Designing a minibinder against a bacterial DUF5615 family PIN-like protein

Target sequence: MRLLADENVPLPSIFALRTAGMDVAAATEDAPGASDREVLARARREGRVLLTFDQVRRRRLPGHPLR

Starting binder sequence: GKIDREFVLSKETFKIILEEVGVAVVKYAKKQGKRKISYSDLKIIFNKFLKDQPDKYVEIVIDFILSAFGGADEVDVDEILDIIERVIEEVLEQ

The two are predicted to dock like this:
């Protein structure tokens, strides 16, 4: 329903999200050692959005000299 | 796309969405001459300013904002912005 944090999301970040009222499941807590594929499958099965800090490279913004 | 990134929220995308929500809430409140945002206001803001975002991401943001209500009918705009800023600083700067 909400978020599933992969193993690359720091625990302080997970705690801050929960403190802000978000429903965050943590793969490090619930399924230590799960592969990336298993974590993604769980996210799909549970209707959670997978939150990752290093898996998805942000596309470079083309020619944004200003904000 | 079923197998990739449709259900994946990057750190940077999450930050962008939160910033857009903050801007939309402020714009709406100024336009309406209000300091407080109700649940109905959030629906209007969502349909008007956030319709270009994937529904799943918008649901996360709505649930996040609703947690700030704590059972209240309206929430101060400053409280919404404070929560957004806290998540950006504490979560997305880790």
């Amino acid at each position: 329903m909400r978020l599933l944090a992969d193993e690359n999301v720091p625990l302080p970040s997970i705690f801050a999200l929960r403190t802000a009222g978000m429903d965050v499941a943590a793969a490090t807590e619930d399924a230590p050692g799960a592969s990336d594929r298993e974590v993604l499958a769980r996210a799909r099965r549970e209707g959670r959005v997978l939150l990752t800090f290093d898996q998805v490279r942000r596309r470079r913004l083309p020619g944004h000299p200003l904000r | 796309g079923k197998i990739d990134r449709e259900f994946v929220l990057s750190k940077e995308t999450f930050k962008i969405i939160l910033e857009e929500v903050g801007v939309a809430v402020v714009k709406y409140a100024k336009k309406q001459g209000k300091r407080k945002i109700s649940y109905s206001d959030l629906k209007i803001i969502f349909n008007k300013f956030l319709k270009d975002q994937p529904d799943k991401y918008v649901e996360i943001v709505i649930d996040f904002i609703l947690s700030a209500f704590g059972g209240a009918d309206e929430v101060d705009v400053d409280e919404i912005l404070d929560i957004i800023e806290r998540v950006i600083e504490e979560v997305l700067e880790q």

Every structure and binding outcome here is predicted by computation, not measured.

Problem: In the first round, what would you expect T13D and E20Y, both in the binder's first helix, to do to binding?

Solution: Probably weaken it. Neither this variant nor the starting design can be placed reliably on the target, so contacts offer no explanation. The starting design remains the template for the next substitutions.

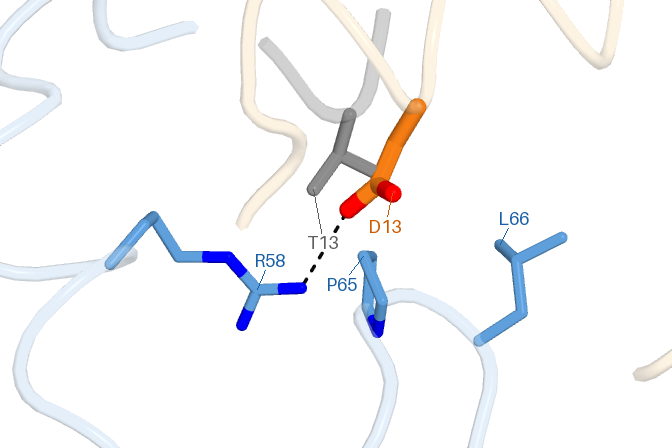
T13D near target R58, P65 and L66, with the old side chain gray, the new one orange and target residues blue. These views use one predicted model apiece and draw its polar contacts as dashes; the text counts only contacts that most of the models share.

Problem: With Y57Q, S67N and A68V in its third helix, would the binder hold on more firmly?

Solution: Yes, more firmly, the prediction says. A defined binding arrangement emerges, with binder N67 grazing target G21, V68 grazing target A20, and Q57 making no lasting contact. These light touches single out no substitution, and all three enter the template.

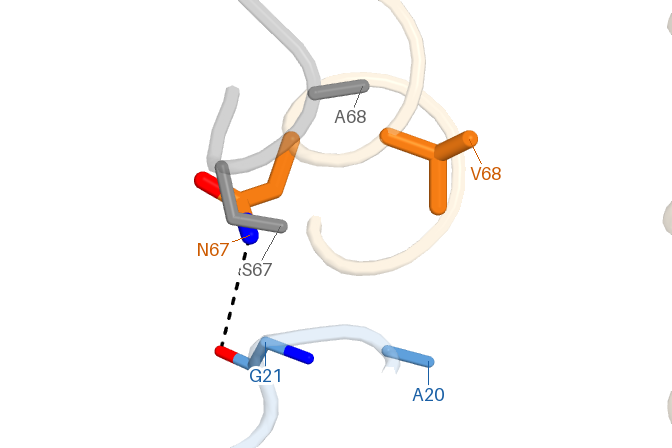
S67N and A68V near target A20 and G21.

Problem: What is the expected effect of K11L and D63E?

Solution: Diminished binding, with no reliable placement. In the template, first-helix K11 forms a backbone hydrogen bond with target T52 and rests against target F53, while third-helix D63 brushes target M1. Branched leucine may fit beside the aromatic ring less well than lysine's long, flexible chain.

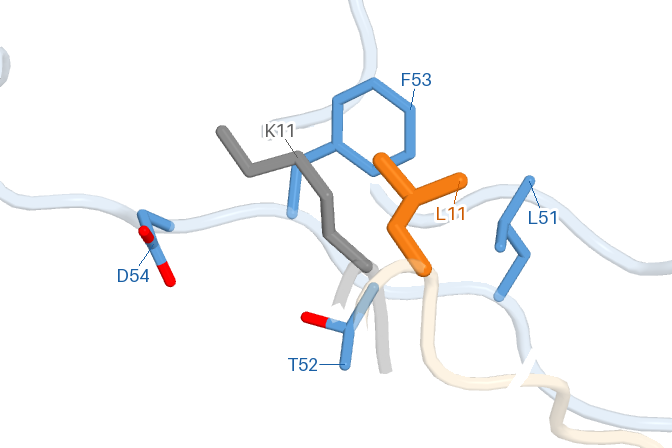
K11L, laid onto the earlier design's pose, with target L51, T52, F53 and D54.

Problem: What would you expect from I3Y, D4Q and V8Y, near the binder's N-terminus?

Solution: Probably much weaker binding. Binder I3 grazes target R44, D4 forms a salt bridge with it, and first-strand V8 lies against target L50. Removing the charge and adding two bulky rings could each explain why the modelled complex becomes uncertain.

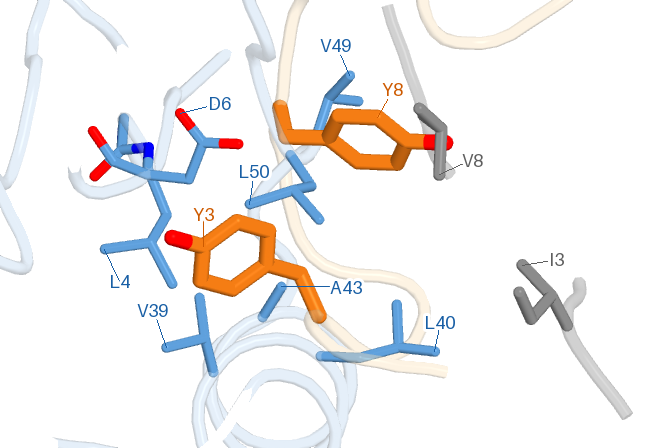
V8Y and I3Y, laid onto the earlier design's pose, with target residues including L40, A43, V49 and L50.

Problem: Would I60D and N67V, both in the third helix, give a firmer hold?

Solution: No, a looser one is predicted, without a dependable fit. Binder I60 nestles among target M1, R2, L3 and V49, whereas N67 only skims target G21. Burying a charge in that largely nonpolar patch is the likelier cost.

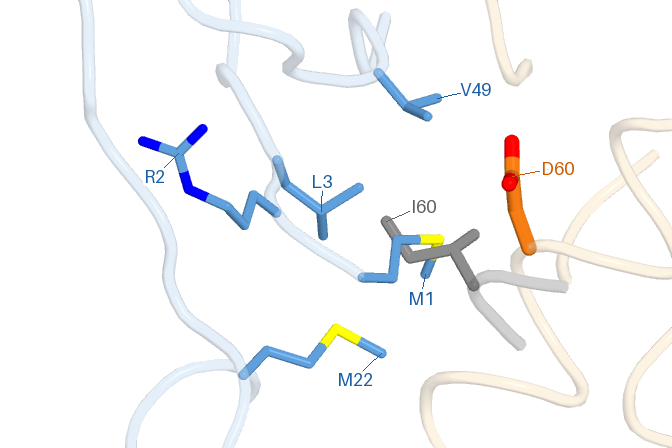
I60D with target M1, R2, L3, M22 and V49.

Problem: How should L9I, D63P and N67L affect binding?

Solution: They are expected to diminish it greatly, leaving the placement unresolved. Binder L9 pairs its strand backbone with target L50 and T52 and leans on target L51, while D63 and N67 touch the target lightly. Isoleucine branches closer to the backbone and may fit poorly, and proline may disrupt the third helix.

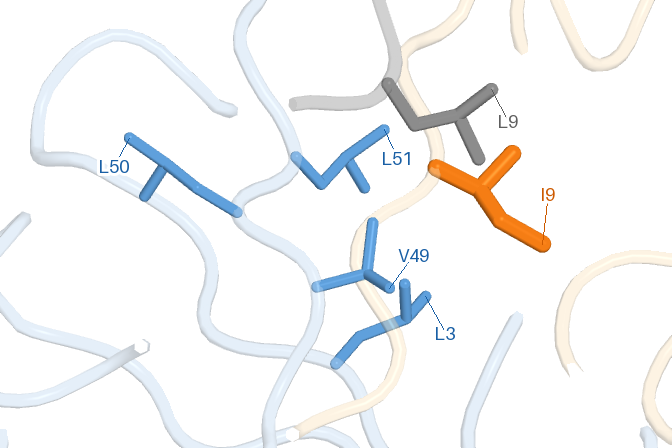
L9I, laid onto the earlier design's pose, with target L3, V49, L50 and L51.

Problem: What do you suppose D4F and F14L do to binding strength?

Solution: Probably reduce it sharply, and no convincing complex remains. D4F removes the salt bridge to target R44. F14L shrinks a first-helix side chain that sits against target L17 and L51, possibly leaving a hydrophobic gap.

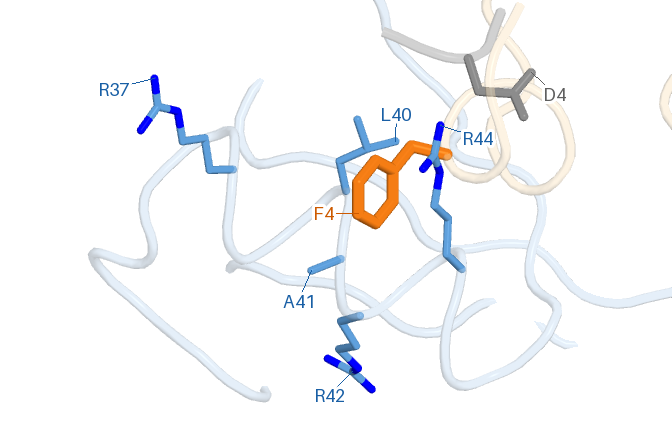
D4F, laid onto the earlier design's pose, with target residues including L40 and R44.

Problem: With T13D, D55L and K56P, would the binder grip more tightly?

Solution: Yes, in the model, and all three join the template. The binder shifts, and D13 and loop residue L55 both meet target L61, where their predecessors had no consistent contact. Leucine suits that nonpolar neighbor. P56 grazes target V49 as lysine did, and proline is often comfortable at a helix's start. T13D also appeared in the first round, so its value may depend on context.

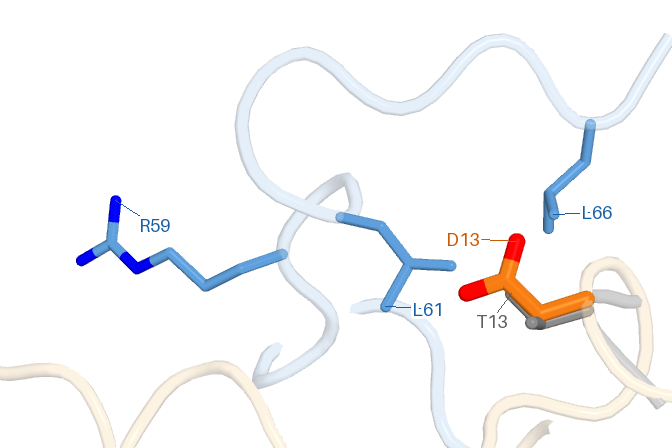
T13D, with the old binder laid onto the new pose, near target R59, L61 and L66.

Problem: Briefly, what is the expected effect of D63Q and E90I?

Solution: Enhanced binding, so both are carried forward. Binder position 63 trades contact with target M1 for a light touch on target M22. Fourth-helix I90 brushes target A16 as well as S13, and binder F64 gains contact with target L17. Shedding two negative charges beside this mostly nonpolar surface may help.

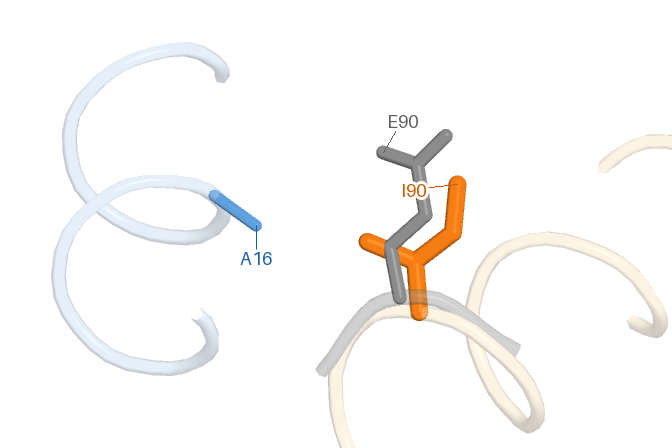
E90I near target A16.

Problem: What would you expect of the loop substitutions F7L and L55D?

Solution: Probably far weaker binding, with the placement lost. Binder F7 lies across target L40, A43 and R44 and hydrogen-bonds to the backbone of target L50. Leucine may cover that surface less well. L55 has no persistent target contact in this template, but restoring aspartate could also contribute.

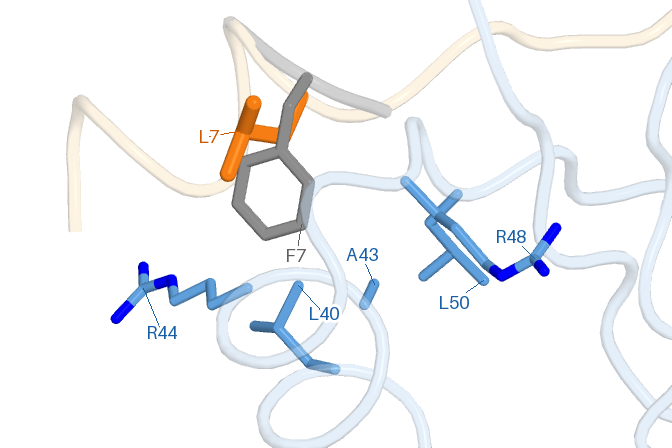
F7L with target L40, A43, R44, R48 and L50.

Problem: Would K2E, near the N-terminus, and I16L, in the first helix, tighten the hold?

Solution: No, the predicted hold is about as firm as before. Neither position engages the target consistently, before or after, which may explain the tolerance. The template stays unchanged.

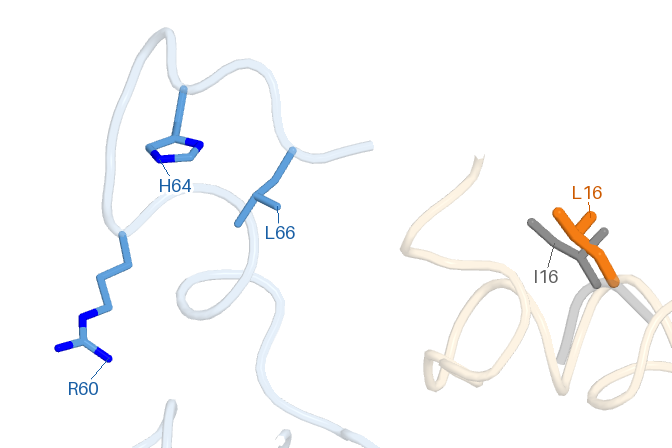
I16L near target R60, H64 and L66.

Problem: What effect on binding is expected from F7Y and K11L?

Solution: A large decline, with no trustworthy arrangement. Tyrosine adds a hydroxyl to the ring lying against target L40, A43 and R44, and leucine again replaces the lysine beside target F53. Both variants containing K11L fare worse, though neither isolates it.

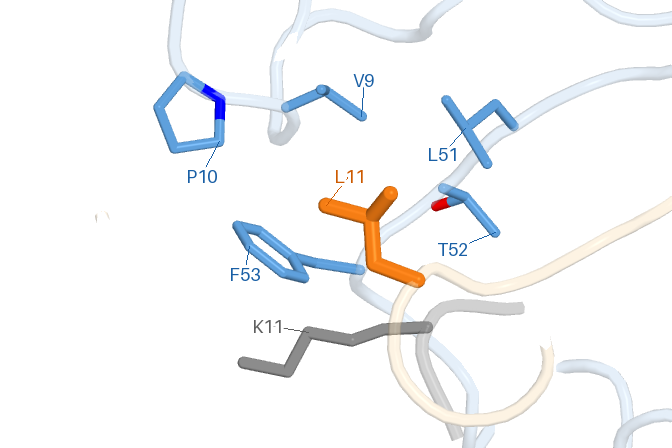
K11L with target V9, P10, L51, T52 and F53.

Problem: What might E6R and I60V do to binding?

Solution: Probably strengthen it, and both enter the template. Binder loop position 6 stays free of regular target contact. V60 keeps target M1, L3 and V49 but gives up R2 and M22, so a smaller nonpolar residue appears sufficient. Binder F7 also loses contact with target A43 and R44, and V8 with target L50. These losses leave the gain unexplained.

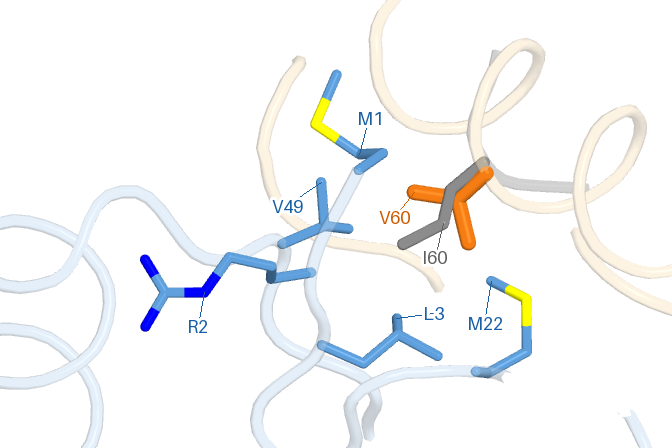
I60V with target M1, R2, L3, M22 and V49.

Problem: With L9F, Q57R and F64M, would the binder hold more firmly?

Solution: No, much less firmly, by prediction, and its position becomes uncertain. Phenylalanine may crowd the strand pairing beside target L51, while methionine replaces a third-helix ring seated against target L17, A20 and M22. Binder Q57 merely skims target H64.

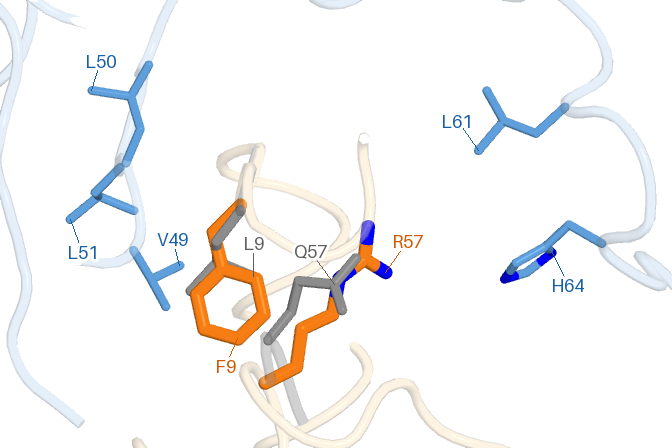
L9F and Q57R with target V49, L50, L51, L61 and H64.

Problem: In short, how are S10R, K11Y and I90H expected to affect binding?

Solution: They should diminish it greatly, and no reliable fit is found. Binder S10 grazes target T52, K11 adjoins target T52 and F53, and I90 brushes target S13 and A16. Two bulkier residues could disturb the end of the paired strand, and histidine makes position 90 more polar.

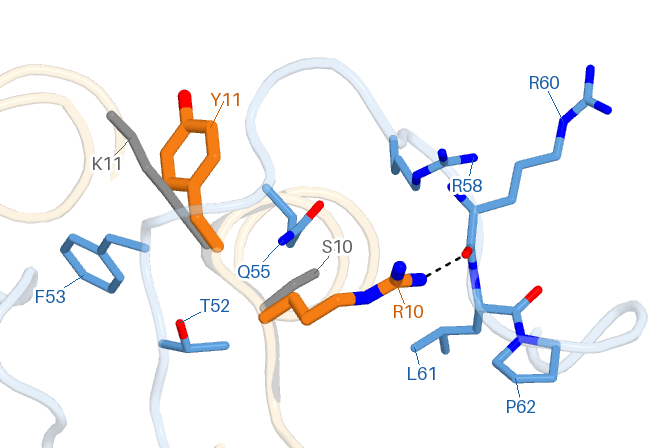
K11Y and S10R with target residues including T52, F53, Q55 and R58.

Problem: What would you expect from Q57R together with V75I?

Solution: Probably stronger binding, and both are kept. Binder R57 lightly touches target V49 and L66 instead of H64, perhaps helped by its longer reach. Third-strand position 75 has no sustained target contact with either residue. The result suggests that L9F or F64M, more than Q57R, caused the earlier decline.

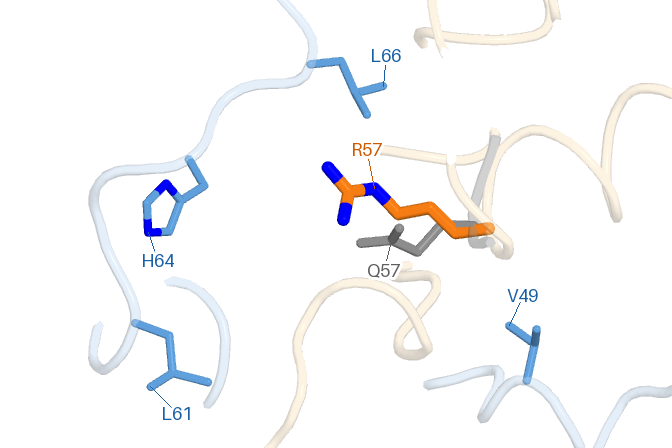
Q57R with target V49, L61, H64 and L66.

Problem: Would D4E and E20Y give the binder a firmer grip?

Solution: No, a far looser one is predicted, with no dependable placement. Binder D4 no longer shows its salt bridge in this template, and E20 has no regular target contact either, so contacts do not explain the drop. Both variants containing E20Y fare worse, though it never appears alone.

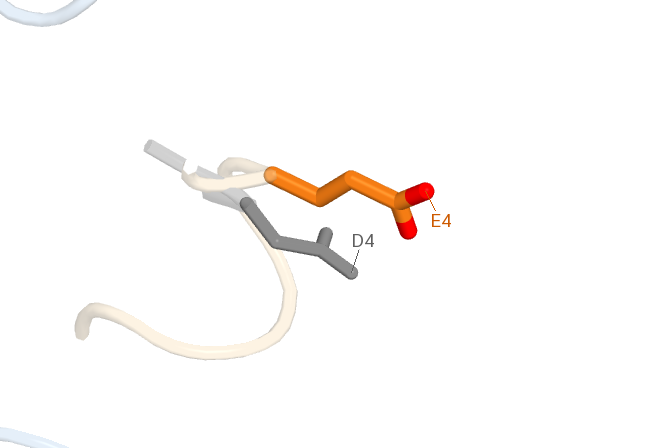
D4E, with no target residue close enough to be drawn.

The best design is the template that took up Q57R and V75I. It is predicted to bind far better than the starting design, with a confidently modelled interface.

Final binder sequence: GKIDRRFVLSKEDFKIILEEVGVAVVKYAKKQGKRKISYSDLKIIFNKFLKDQPLPRVEVVIQFILNVFGGADEIDVDEILDIIERVIEIVLEQ

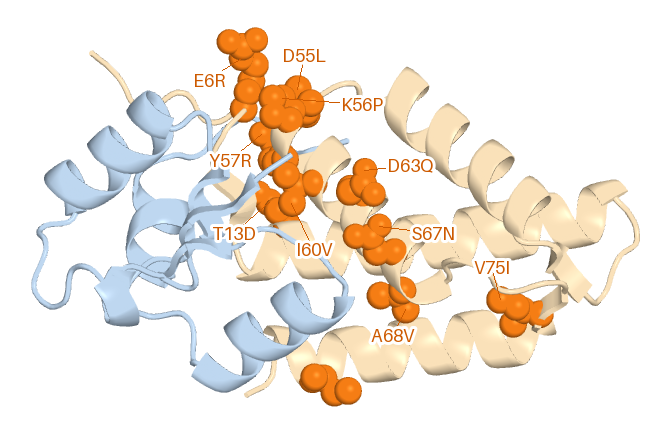
The final complex, with the target pale blue, the binder pale orange and side chains that differ from the start as orange spheres.

The predictions favor a binder that pairs a strand with the target and surrounds it with nonpolar contacts. Binder F7, L9 and K11 supply backbone hydrogen bonds to target L50 and T52. The preferred side chains are phenylalanine at 7, leucine at 9 against target L51, and lysine at 11 against target F53. Aromatic F14 and F64 cover target L17, with F14 also reaching target L51 and F64 target A20 and M22. Position 60 suits a compact hydrophobic residue facing target M1, L3 and V49.

At the edges, the models favor neutral amides: binder Q63 lies against target M22, and N67 hydrogen-bonds to the backbone of target A20. Nonpolar binder I3, I17, V91 and L92 meet target L40, L66, L17 and F53, respectively, though of these only I3 was varied.

The predictions argue against charge at binder position 60, proline within the third helix, added bulk along the paired strand, replacing F7, L9, K11, F14 or F64, and tyrosine at 20. Because every round combines substitutions, each of these preferences remains an inference.